Engineer: Which surface of the target does the binder cover? The target is a PEGA domain-containing protein from unclassified Caudoviricetes, the tailed phages, and the sequence may be only one domain of it. The binder is an antibody Fv, with a VH and a VL chain.

Analyst: It covers a face built mostly from β-strands, where valines and an isoleucine alternate with serines and threonines, plus loops that add a tyrosine and an aspartate. The centre is greasy, the rim is polar, and exposed strand backbone can pair with a binder loop. Every binding effect discussed here comes from a structure prediction model; none was measured in a laboratory.

Engineer: These are the sequences, each chain numbered sequentially from its first residue.

Target: MLLQILPNPGGDPETFDLTFNVTDADGAVEGASVTVDNKTCTTGSAGCCTIKGVAKGEQTVVVSKTGYNDYSSSITVSANDTVSVVLTKG

Starting VH and VL: VH: QVQLQESGPGLVKPSETLSLTCTVSGGSISSGGYHWGWIRQPPGKGLEWIGSINTGGSTSYNPSLKSRVTISVDTSKNQFSLKMNSMTAADTAVYYCARLQRVIVLGPGSGDSFAAYYWGQGTLVTVSS VL: QSALTQPPSVSGAPGQRVAISCTGSSANIGAGYNVHWYQQLPRTAPKLLIYGNTVRASGVPDRFSGSQSGTSASLVITGLQPEDEADYFCQSDDLSLRALVFGTGTKVTVL

The two are predicted to dock like this:
Amino acid sequence: MLLQILPNPGGDPETFDLTFNVTDADGAVEGASVTVDNKTCTTGSAGCCTIKGVAKGEQTVVVSKTGYNDYSSSITVSANDTVSVVLTKG
Amino acid sequence: QVQLQESGPGLVKPSETLSLTCTVSGGSISSGGYHWGWIRQPPGKGLEWIGSINTGGSTSYNPSLKSRVTISVDTSKNQFSLKMNSMTAADTAVYYCARLQRVIVLGPGSGDSFAAYYWGQGTLVTVSS
Amino acid sequence: QSALTQPPSVSGAPGQRVAISCTGSSANIGAGYNVHWYQQLPRTAPKLLIYGNTVRASGVPDRFSGSQSGTSASLVITGLQPEDEADYFCQSDDLSLRALVFGTGTKVTVL
Repeated sequence: MLLQILPNPGGDPETFDLTFNVTDADGAVEGASVTVDNKTCTTGSAGCCTIKGVAKGEQTVVVSKTGYNDYSSSITVSANDTVSVVLTKG
Repeated sequence: QVQLQESGPGLVKPSETLSLTCTVSGGSISSGGYHWGWIRQPPGKGLEWIGSINTGGSTSYNPSLKSRVTISVDTSKNQFSLKMNSMTAADTAVYYCARLQRVIVLGPGSGDSFAAYYWGQGTLVTVSS
Repeated sequence: QSALTQPPSVSGAPGQRVAISCTGSSANIGAGYNVHWYQQLPRTAPKLLIYGNTVRASGVPDRFSGSQSGTSASLVITGLQPEDEADYFCQSDDLSLRALVFGTGTKVTVL
């Protein structure tokens, strides 16, 4: 029986870091929770936060904040990226 | 603040290759997760996207130009470049480099696209015998 | 035929309201691609004005506003000023052309 305790034959999935800038029509949205690939970051006063290690491929971006409806969209993740996220109020 | 500056020849003979370089300052081309693009504008006319290259080195080209266009990055010089083969008089234009960012809209009317947040000042390229 | 069509020109007196349409199709705005707007002053590079249908870029006065509905978008300038005299371009993506696409451009004249 061959024991394989070092490199996984399929390797780890390629991952990338995503920086989000969240705004609405009035400017930066602080305190928004951005979730991608089951990882979460919370935007600061400039409306920005970073999620590290997002798996390559189609991913769902979910943004939530008290007083806003939860919205989602899909993006294709293929490199480190800076993504501007625009929220709209109903 | 990031700044972009185009450089290259202003005159190109028909059938020859255009080579332009965009020098990026105020930020590293290899960090931040941005896309680096070329856009042109014939004198007195509208804007045409030529192509872009992302942080990972993957290129996207306007299919109408793809057979003649190559975009590349030199991270050691903090530059990206455009080569366009087989130039004709119809290629006479102001050529801009730009930093592109993905924009997604969440909620009613949701969708995505790329916007050019920063532009170089442009360089006129004339194709003439 | 352009993927995004704009009126060639619009005009208004100082203080008035002008609106610029950007008419697309199901291959671009109607496919869910959002709209950006650029201002191009004479003999200068374009400058991002509005992104994501509605958000003003840094330093853009609040007299500029954008909207999107169906397969079209609109840029509105209220309180028109002499310095607003410029060309304006909308921009999105197009699924059929597989490219970023710009509108045909609108010259705004301040009377």

Engineer: What holds the starting complex together?

Analyst: I tag binder residues VH or VL; untagged residues are the target's. CDR-H3 does most of the work in the model. VH I104 packs on V61, I75, V83 and V85, VH L106 packs on V63, Y71, V85 and L87, and the loop's backbone pairs with S84, V86 and T88. VH R102 forms a salt bridge with D81. CDR-H1 reaches T82 and D81, while VL Y51 and V55 rest on V86.

Engineer: The first variant changes two neighbours in CDR-H3, VH L106H and VH G107Y. How does it fare?

Analyst: The pair is predicted to destabilize the complex, so the start remains the current lead. VH L106 sat among V63, Y71, S72, S73, V85 and L87. VH H106 instead packs on D70 and Y71 and hydrogen-bonds to the backbone of D70, while VH Y107 makes only marginal contact with Y71. A likely reason is that histidine is too polar to replace leucine in a greasy pocket.

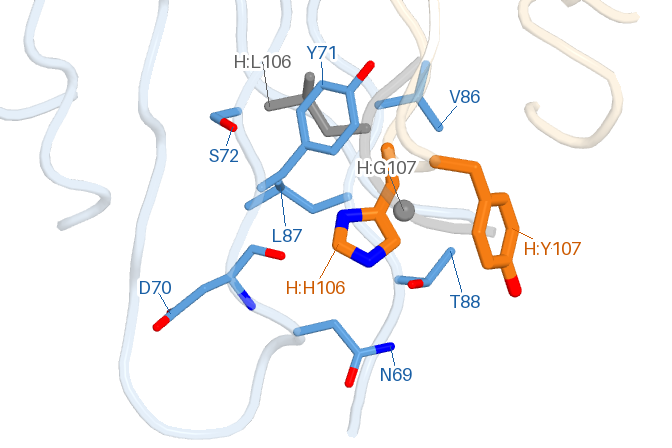
VH L106H and G107Y near D70, Y71 and V86, with the old side chains gray, the new ones orange and the target's residues blue. In every panel, a dashed line is a polar contact in that particular model; the discussion ignores those that don't recur across predictions.

Engineer: Next, VH V105I and VH L106M in CDR-H3, with VL L100A in CDR-L3.

Analyst: A predicted gain, and all three edits go into the current lead. VH M106 keeps leucine's packing partners and adds V62, though it gives up its backbone bonds to T88. VH I105 lies only lightly against S73 and V86, and VL position 100 has no steady target contact before or after. The flexible, still greasy methionine may suit this pocket, but the three edits were not separated.

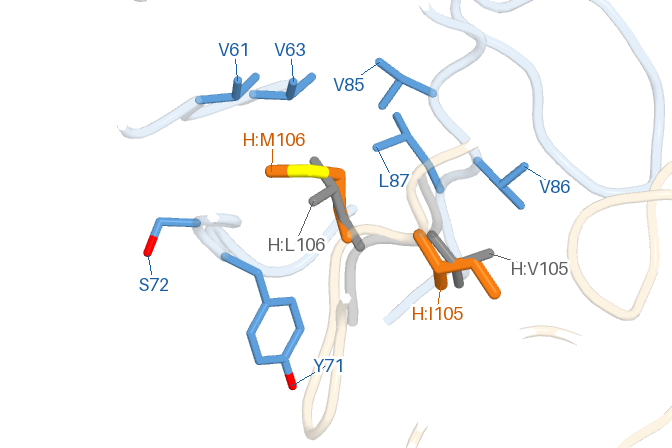
VH L106M and V105I beside V63, Y71, V85, V86 and L87.

Engineer: What about VH G32I in CDR-H1 together with VH S58A in CDR-H2?

Analyst: This variant is predicted to destabilize the complex, and neither edit is kept. VH G32 made a backbone hydrogen bond to T82; VH I32 packs on N80 instead. VH G33 loses its backbone pairing with T82, and VH Y34 no longer packs there. VH A58, like the serine, only grazes S78. Isoleucine's bulk probably disturbs a tight backbone approach that glycine allows.

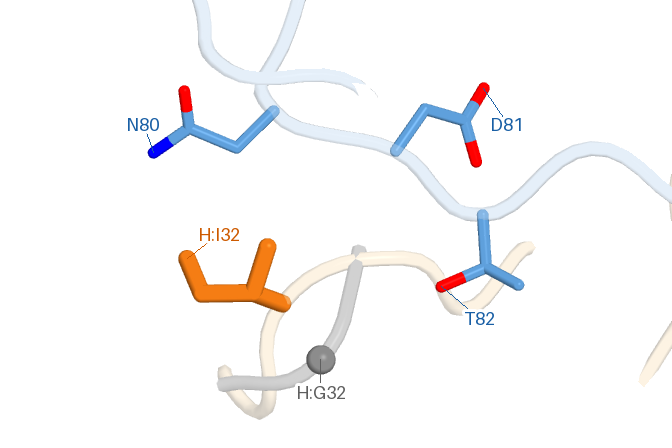
VH G32I near N80, D81 and T82.

Engineer: Now VH G107H in CDR-H3 and VL G52Y in CDR-L2.

Analyst: A large predicted loss, so the current lead is unchanged. VL Y52 does gain packing on V86, where the glycine made only slight contact. Meanwhile VH H107 has no steady contact, and the backbone pairings of VH I104 and VH M106 with V86 disappear. Perhaps the added bulk pushes CDR-H3 off the strand, though the model cannot say which edit is responsible.

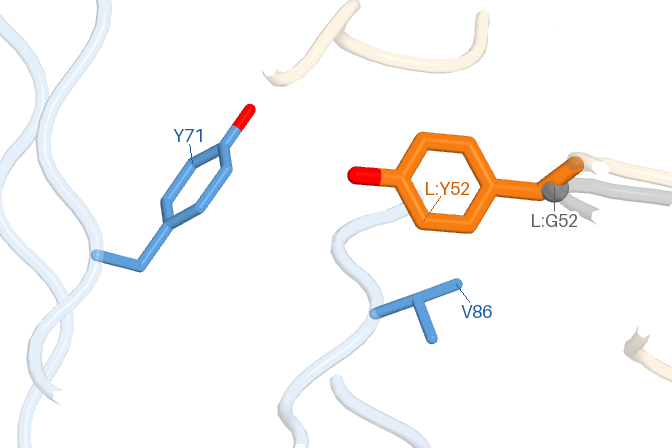
VL G52Y near Y71 and V86.

Engineer: VH I104L is a small change at the centre of CDR-H3, and VL V55F enlarges a CDR-L2 side chain. What do they do together?

Analyst: Together they are predicted to destabilize the complex strongly, and both are dropped. VH L104 keeps V61, I75, V83 and its backbone bonds, but trades V85 for S73. VL F55 stays on V86, leaves T23, and picks up D24 and A25. The contact count hardly suffers, so contacts alone do not explain the size of the loss.

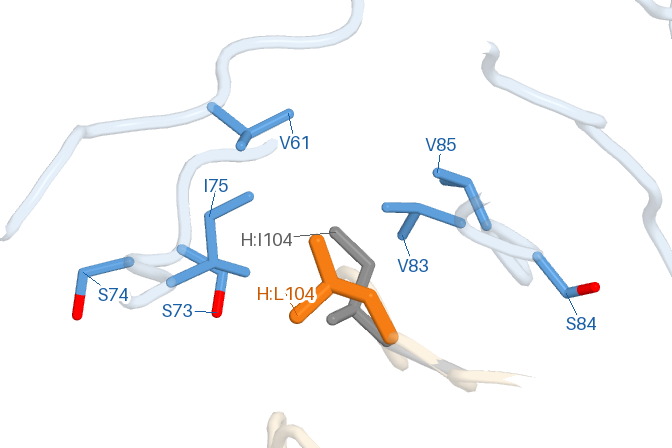
VH I104L among V61, S73, I75, V83 and V85.

Engineer: Then VH I105H, with the smaller VL G52A.

Analyst: Worse again by prediction, and the current lead holds. VH H105 forms backbone hydrogen bonds to Y71 and S73, and VL A52 now packs on V86. Against that, VH I104 loses its backbone pairing with V86, and VH M106 loses V62 and V63. One plausible reading is that polar histidine fits poorly beside V86; the alanine's share is unknown.

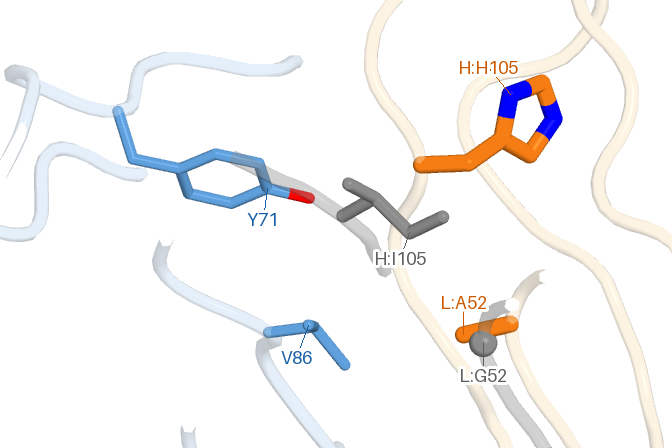
VH I105H and VL G52A near Y71 and V86.

Engineer: Three CDR-H3 edits follow: VH I104W, VH I105A and VH P108I.

Analyst: The model predicts a loss, and none of the three is carried forward. VH W104 still packs on V61, I75 and V83 and adds Y71 and S73, but leaves V85. VH A105 packs on V86, while VH I108 loses the contact that the proline made with Y71. Hydrogen bonds from VH H35 to D81 and from VH N54 to S78 also vanish. Tryptophan may simply be too large for a site that isoleucine fills.

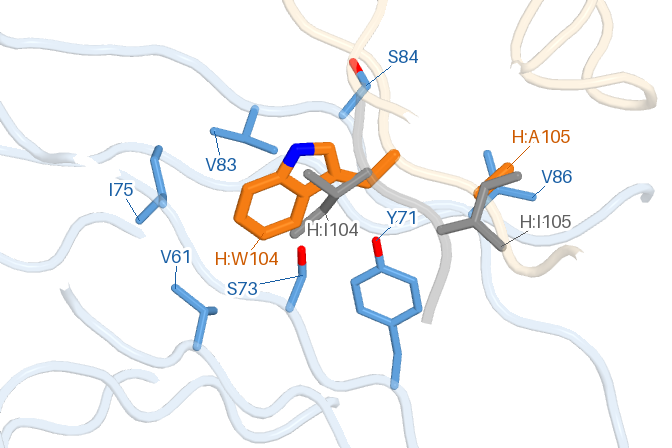
VH I104W and I105A near V61, Y71, I75, V83 and V86.

Engineer: How does histidine do at that same central position, as VH I104H, alongside VH D112T?

Analyst: Badly: a large predicted loss, with the current lead untouched. VH H104 hydrogen-bonds to Y71 and S73 but no longer packs on V61 or V85, and its backbone pairing with V86 is gone. VH D112 had packed on I75, and VH T112 touches nothing steadily. The likeliest cause is a polar ring where the target offers valines, although D112T could contribute.

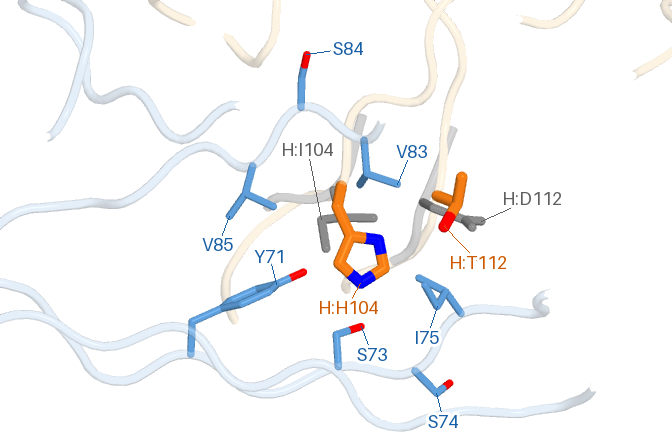
VH I104H and D112T near Y71, S73, I75, V83 and V85.

Engineer: The next variant adds grease in two places, VH G107L in CDR-H3 and VL T54I in CDR-L2.

Analyst: It is predicted to stabilize the complex, and both edits join the current lead. VL I54 packs on A25 and V86, which the threonine only brushed, and VL R56 now hydrogen-bonds to the backbone of A25. VH L107 still has only slight contact with Y71, while VH I105 settles onto V86. VH I104 and VH M106 give up I75 and V62 respectively. Isoleucine's larger greasy surface is a reasonable explanation for the new VL packing, but credit for the gain stays shared.

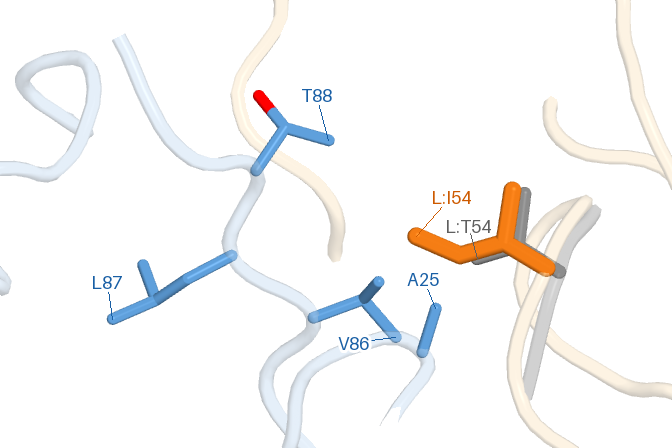
VL T54I near A25, V86 and L87.

Engineer: Now three larger aromatic side chains: VH N54Y in CDR-H2, VH R102W in CDR-H3 and VL R56Y in CDR-L2.

Analyst: The predicted loss is large, and the current lead stands. Before the edits, VH N54 hydrogen-bonded to S78, VL R56 to the backbone of A25, and VH R102 held D81 in a salt bridge. Afterwards the model does not place the complex reliably, so the new contacts cannot be read. Losing the positive charge opposite D81 is a probable factor, though not an isolated one.

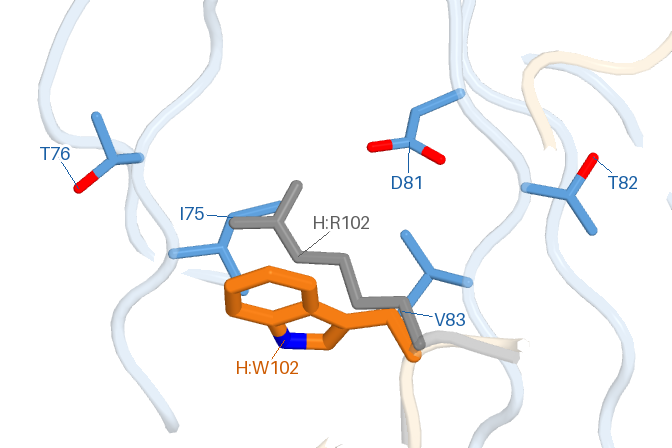
VH R102W near I75, T76, D81 and V83.

Engineer: This one goes partly backwards: VH I105V, VH M106L and VL I54T.

Analyst: Reverting all three is predicted to destabilize the complex, so the current lead keeps its residues. VL T54 falls back to glancing contact with A25 and V86. VH V105 still packs on V86, and VH L106 packs well on V63, S72, S73 and V85. With CDR-H3 well seated, the weaker greasy contact at VL 54 is the clearest candidate, but only a candidate.

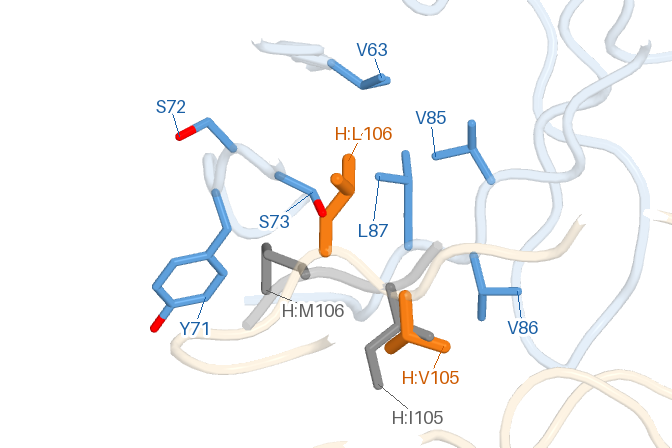
VH M106L and I105V near V63, Y71, S73, V85 and V86.

Engineer: What happens with two CDR-L3 edits, VL L95S and VL R98K?

Analyst: Essentially no change is predicted, and the current lead stays as it was. Neither position has a steady target contact before or after. Distance from the target probably explains the indifference.

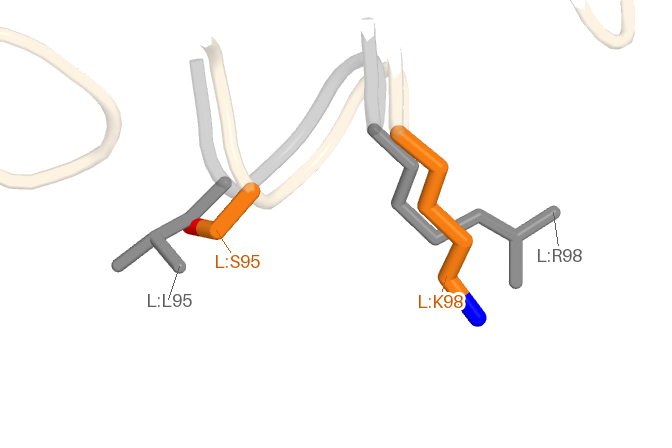
VL L95S and R98K, with no target residue close enough to be drawn.

Engineer: Next come two leucines, VH G33L in CDR-H1 and VL V55L in CDR-L2.

Analyst: The complex is predicted to be strongly destabilized, and both edits are discarded. VH L33 keeps its backbone pairing with T82, yet VH G32 loses its own bond there and VH Y34 stops packing on it. VL L55 holds T23 and V86 and adds D24, while VL Y51 comes off V86. Leucine's bulk at a glycine position may crowd CDR-H1, though VL V55L could matter too.

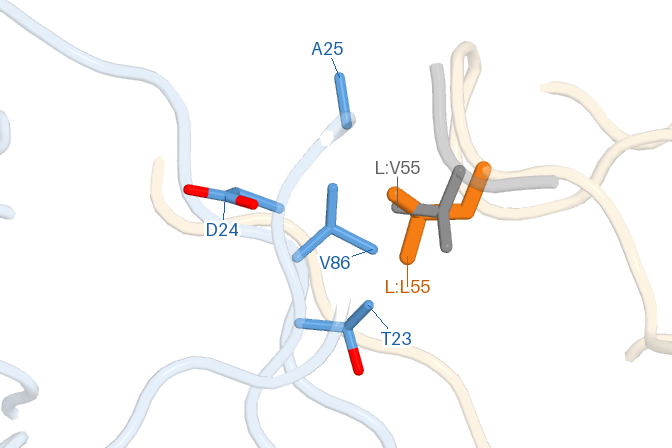
VL V55L near T23, D24, A25 and V86.

Engineer: And VH H35Y in CDR-H1 with VH G111K in CDR-H3?

Analyst: Here the model predicts a gain, and both edits enter the current lead. It comes despite losses: VH H35 hydrogen-bonded to D81, whereas VH Y35 only skims S78 and D81, and VH N54 lets go of S78. VH K111 has no steady contact. Elsewhere VH R102 adds packing on I75 and V83, and VH Q101 packs on T82 instead of S84. The new side chains' own contacts do not explain the improvement.

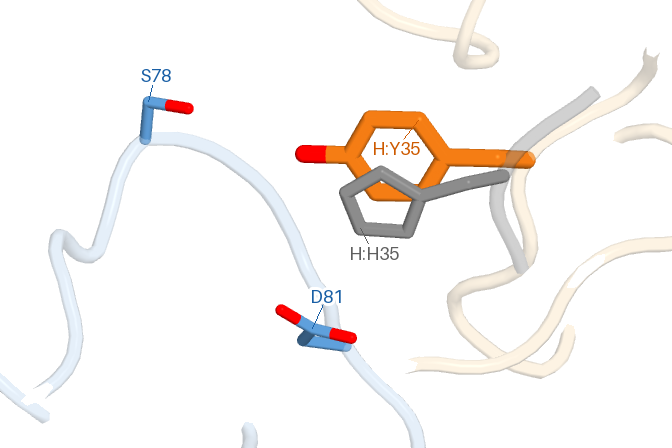
VH H35Y near S78 and D81.

Engineer: Then VH Y34R in CDR-H1, with VH Q101E and VH I105L in CDR-H3.

Analyst: A large predicted loss; the current lead remains. VH R34 gains a hydrogen bond to T82 and still packs on it. VH E101 keeps its bond to S84 but not its packing on T82, and VH L105 stays on V86. VH R102 leaves I75, VH L107 leaves Y71, and VL Y51 leaves S84. New charges among neutral polar neighbours may be unhelpful, but the three edits cannot be told apart.

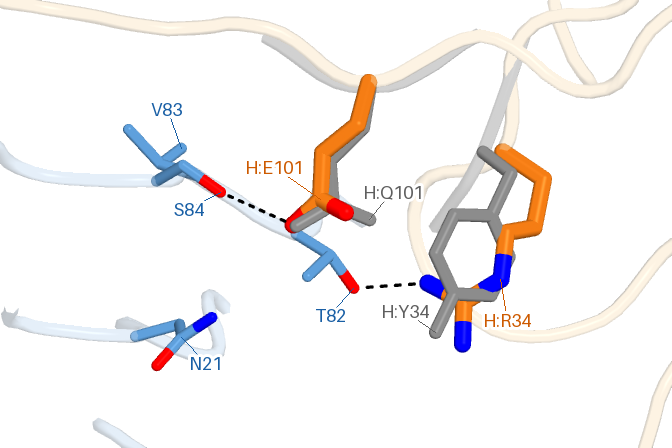
VH Q101E and Y34R near T82, V83 and S84.

Engineer: And VH M106L, VH L107Q and VH Y117R, all in CDR-H3?

Analyst: These are predicted to destabilize the complex severely, and none is kept. VH L106 packs much as methionine did, exchanging V62 for Y71. VH Q107 barely meets Y71, where the leucine packed, and VH R117 loses the tyrosine's hydrogen bond to S84. Swapping a greasy side chain for a polar one beside Y71 is one likely cost.

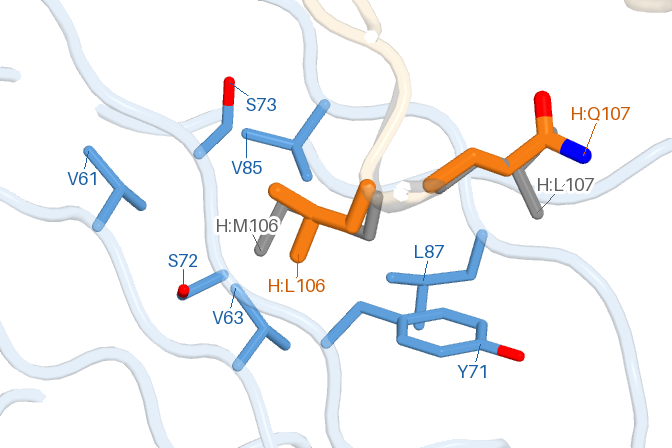
VH M106L and L107Q near V62's neighbours V61 and V63, with Y71, V85 and L87.

Engineer: So which design finishes best?

Analyst: The lead that entered that last comparison. Relative to the start it carries VH H35Y, V105I, L106M, G107L and G111K, with VL T54I and L100A, and the overall predicted gain is large.

Final VH and VL: VH: QVQLQESGPGLVKPSETLSLTCTVSGGSISSGGYYWGWIRQPPGKGLEWIGSINTGGSTSYNPSLKSRVTISVDTSKNQFSLKMNSMTAADTAVYYCARLQRVIIMLPGSKDSFAAYYWGQGTLVTVSS VL: QSALTQPPSVSGAPGQRVAISCTGSSANIGAGYNVHWYQQLPRTAPKLLIYGNIVRASGVPDRFSGSQSGTSASLVITGLQPEDEADYFCQSDDLSLRAAVFGTGTKVTVL

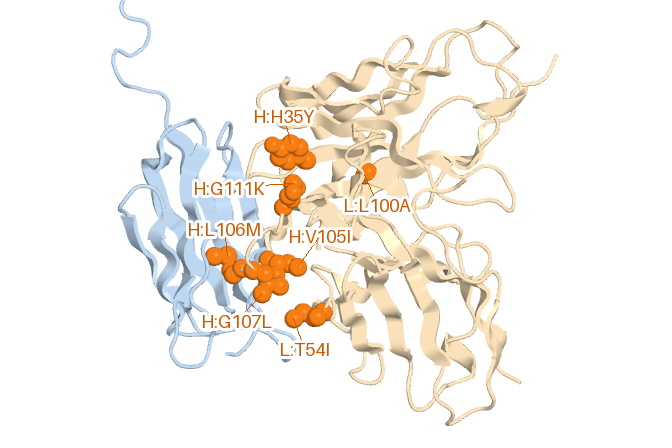
The whole final complex, with the target pale blue, the binder pale orange and the side chains that differ from the start as orange spheres.

Engineer: What does this target want from a binder?

Analyst: The predictions favor a greasy CDR-H3 whose backbone pairs with S84 and V86. At VH 104, keep isoleucine against V61, V83 and V85: leucine, tryptophan and histidine all came with losses, each in a combination. At VH 106, methionine is favored; leucine packs similarly but appears in two losing variants, and histidine in one. VH 105 favors isoleucine on V86, and VH 107 favors leucine near Y71, over the polar or aromatic alternatives tried there.

Around that core, keep VH R102 for its salt bridge with D81, the small glycines at VH 32 and 33 for the close approach to T82, and neutral VH Y34, Q101 and Y117 near T82 and S84. On VL, isoleucine at 54 and valine at 55 suit A25, T23 and V86, while larger side chains at 55 accompany large losses. Avoid polar replacements in the greasy centre and bulk where glycine sits close to the target, but not as a blanket rule: VH G107L is in a winning pair. Most edits were tested together, so these are preferences of the model, not isolated effects.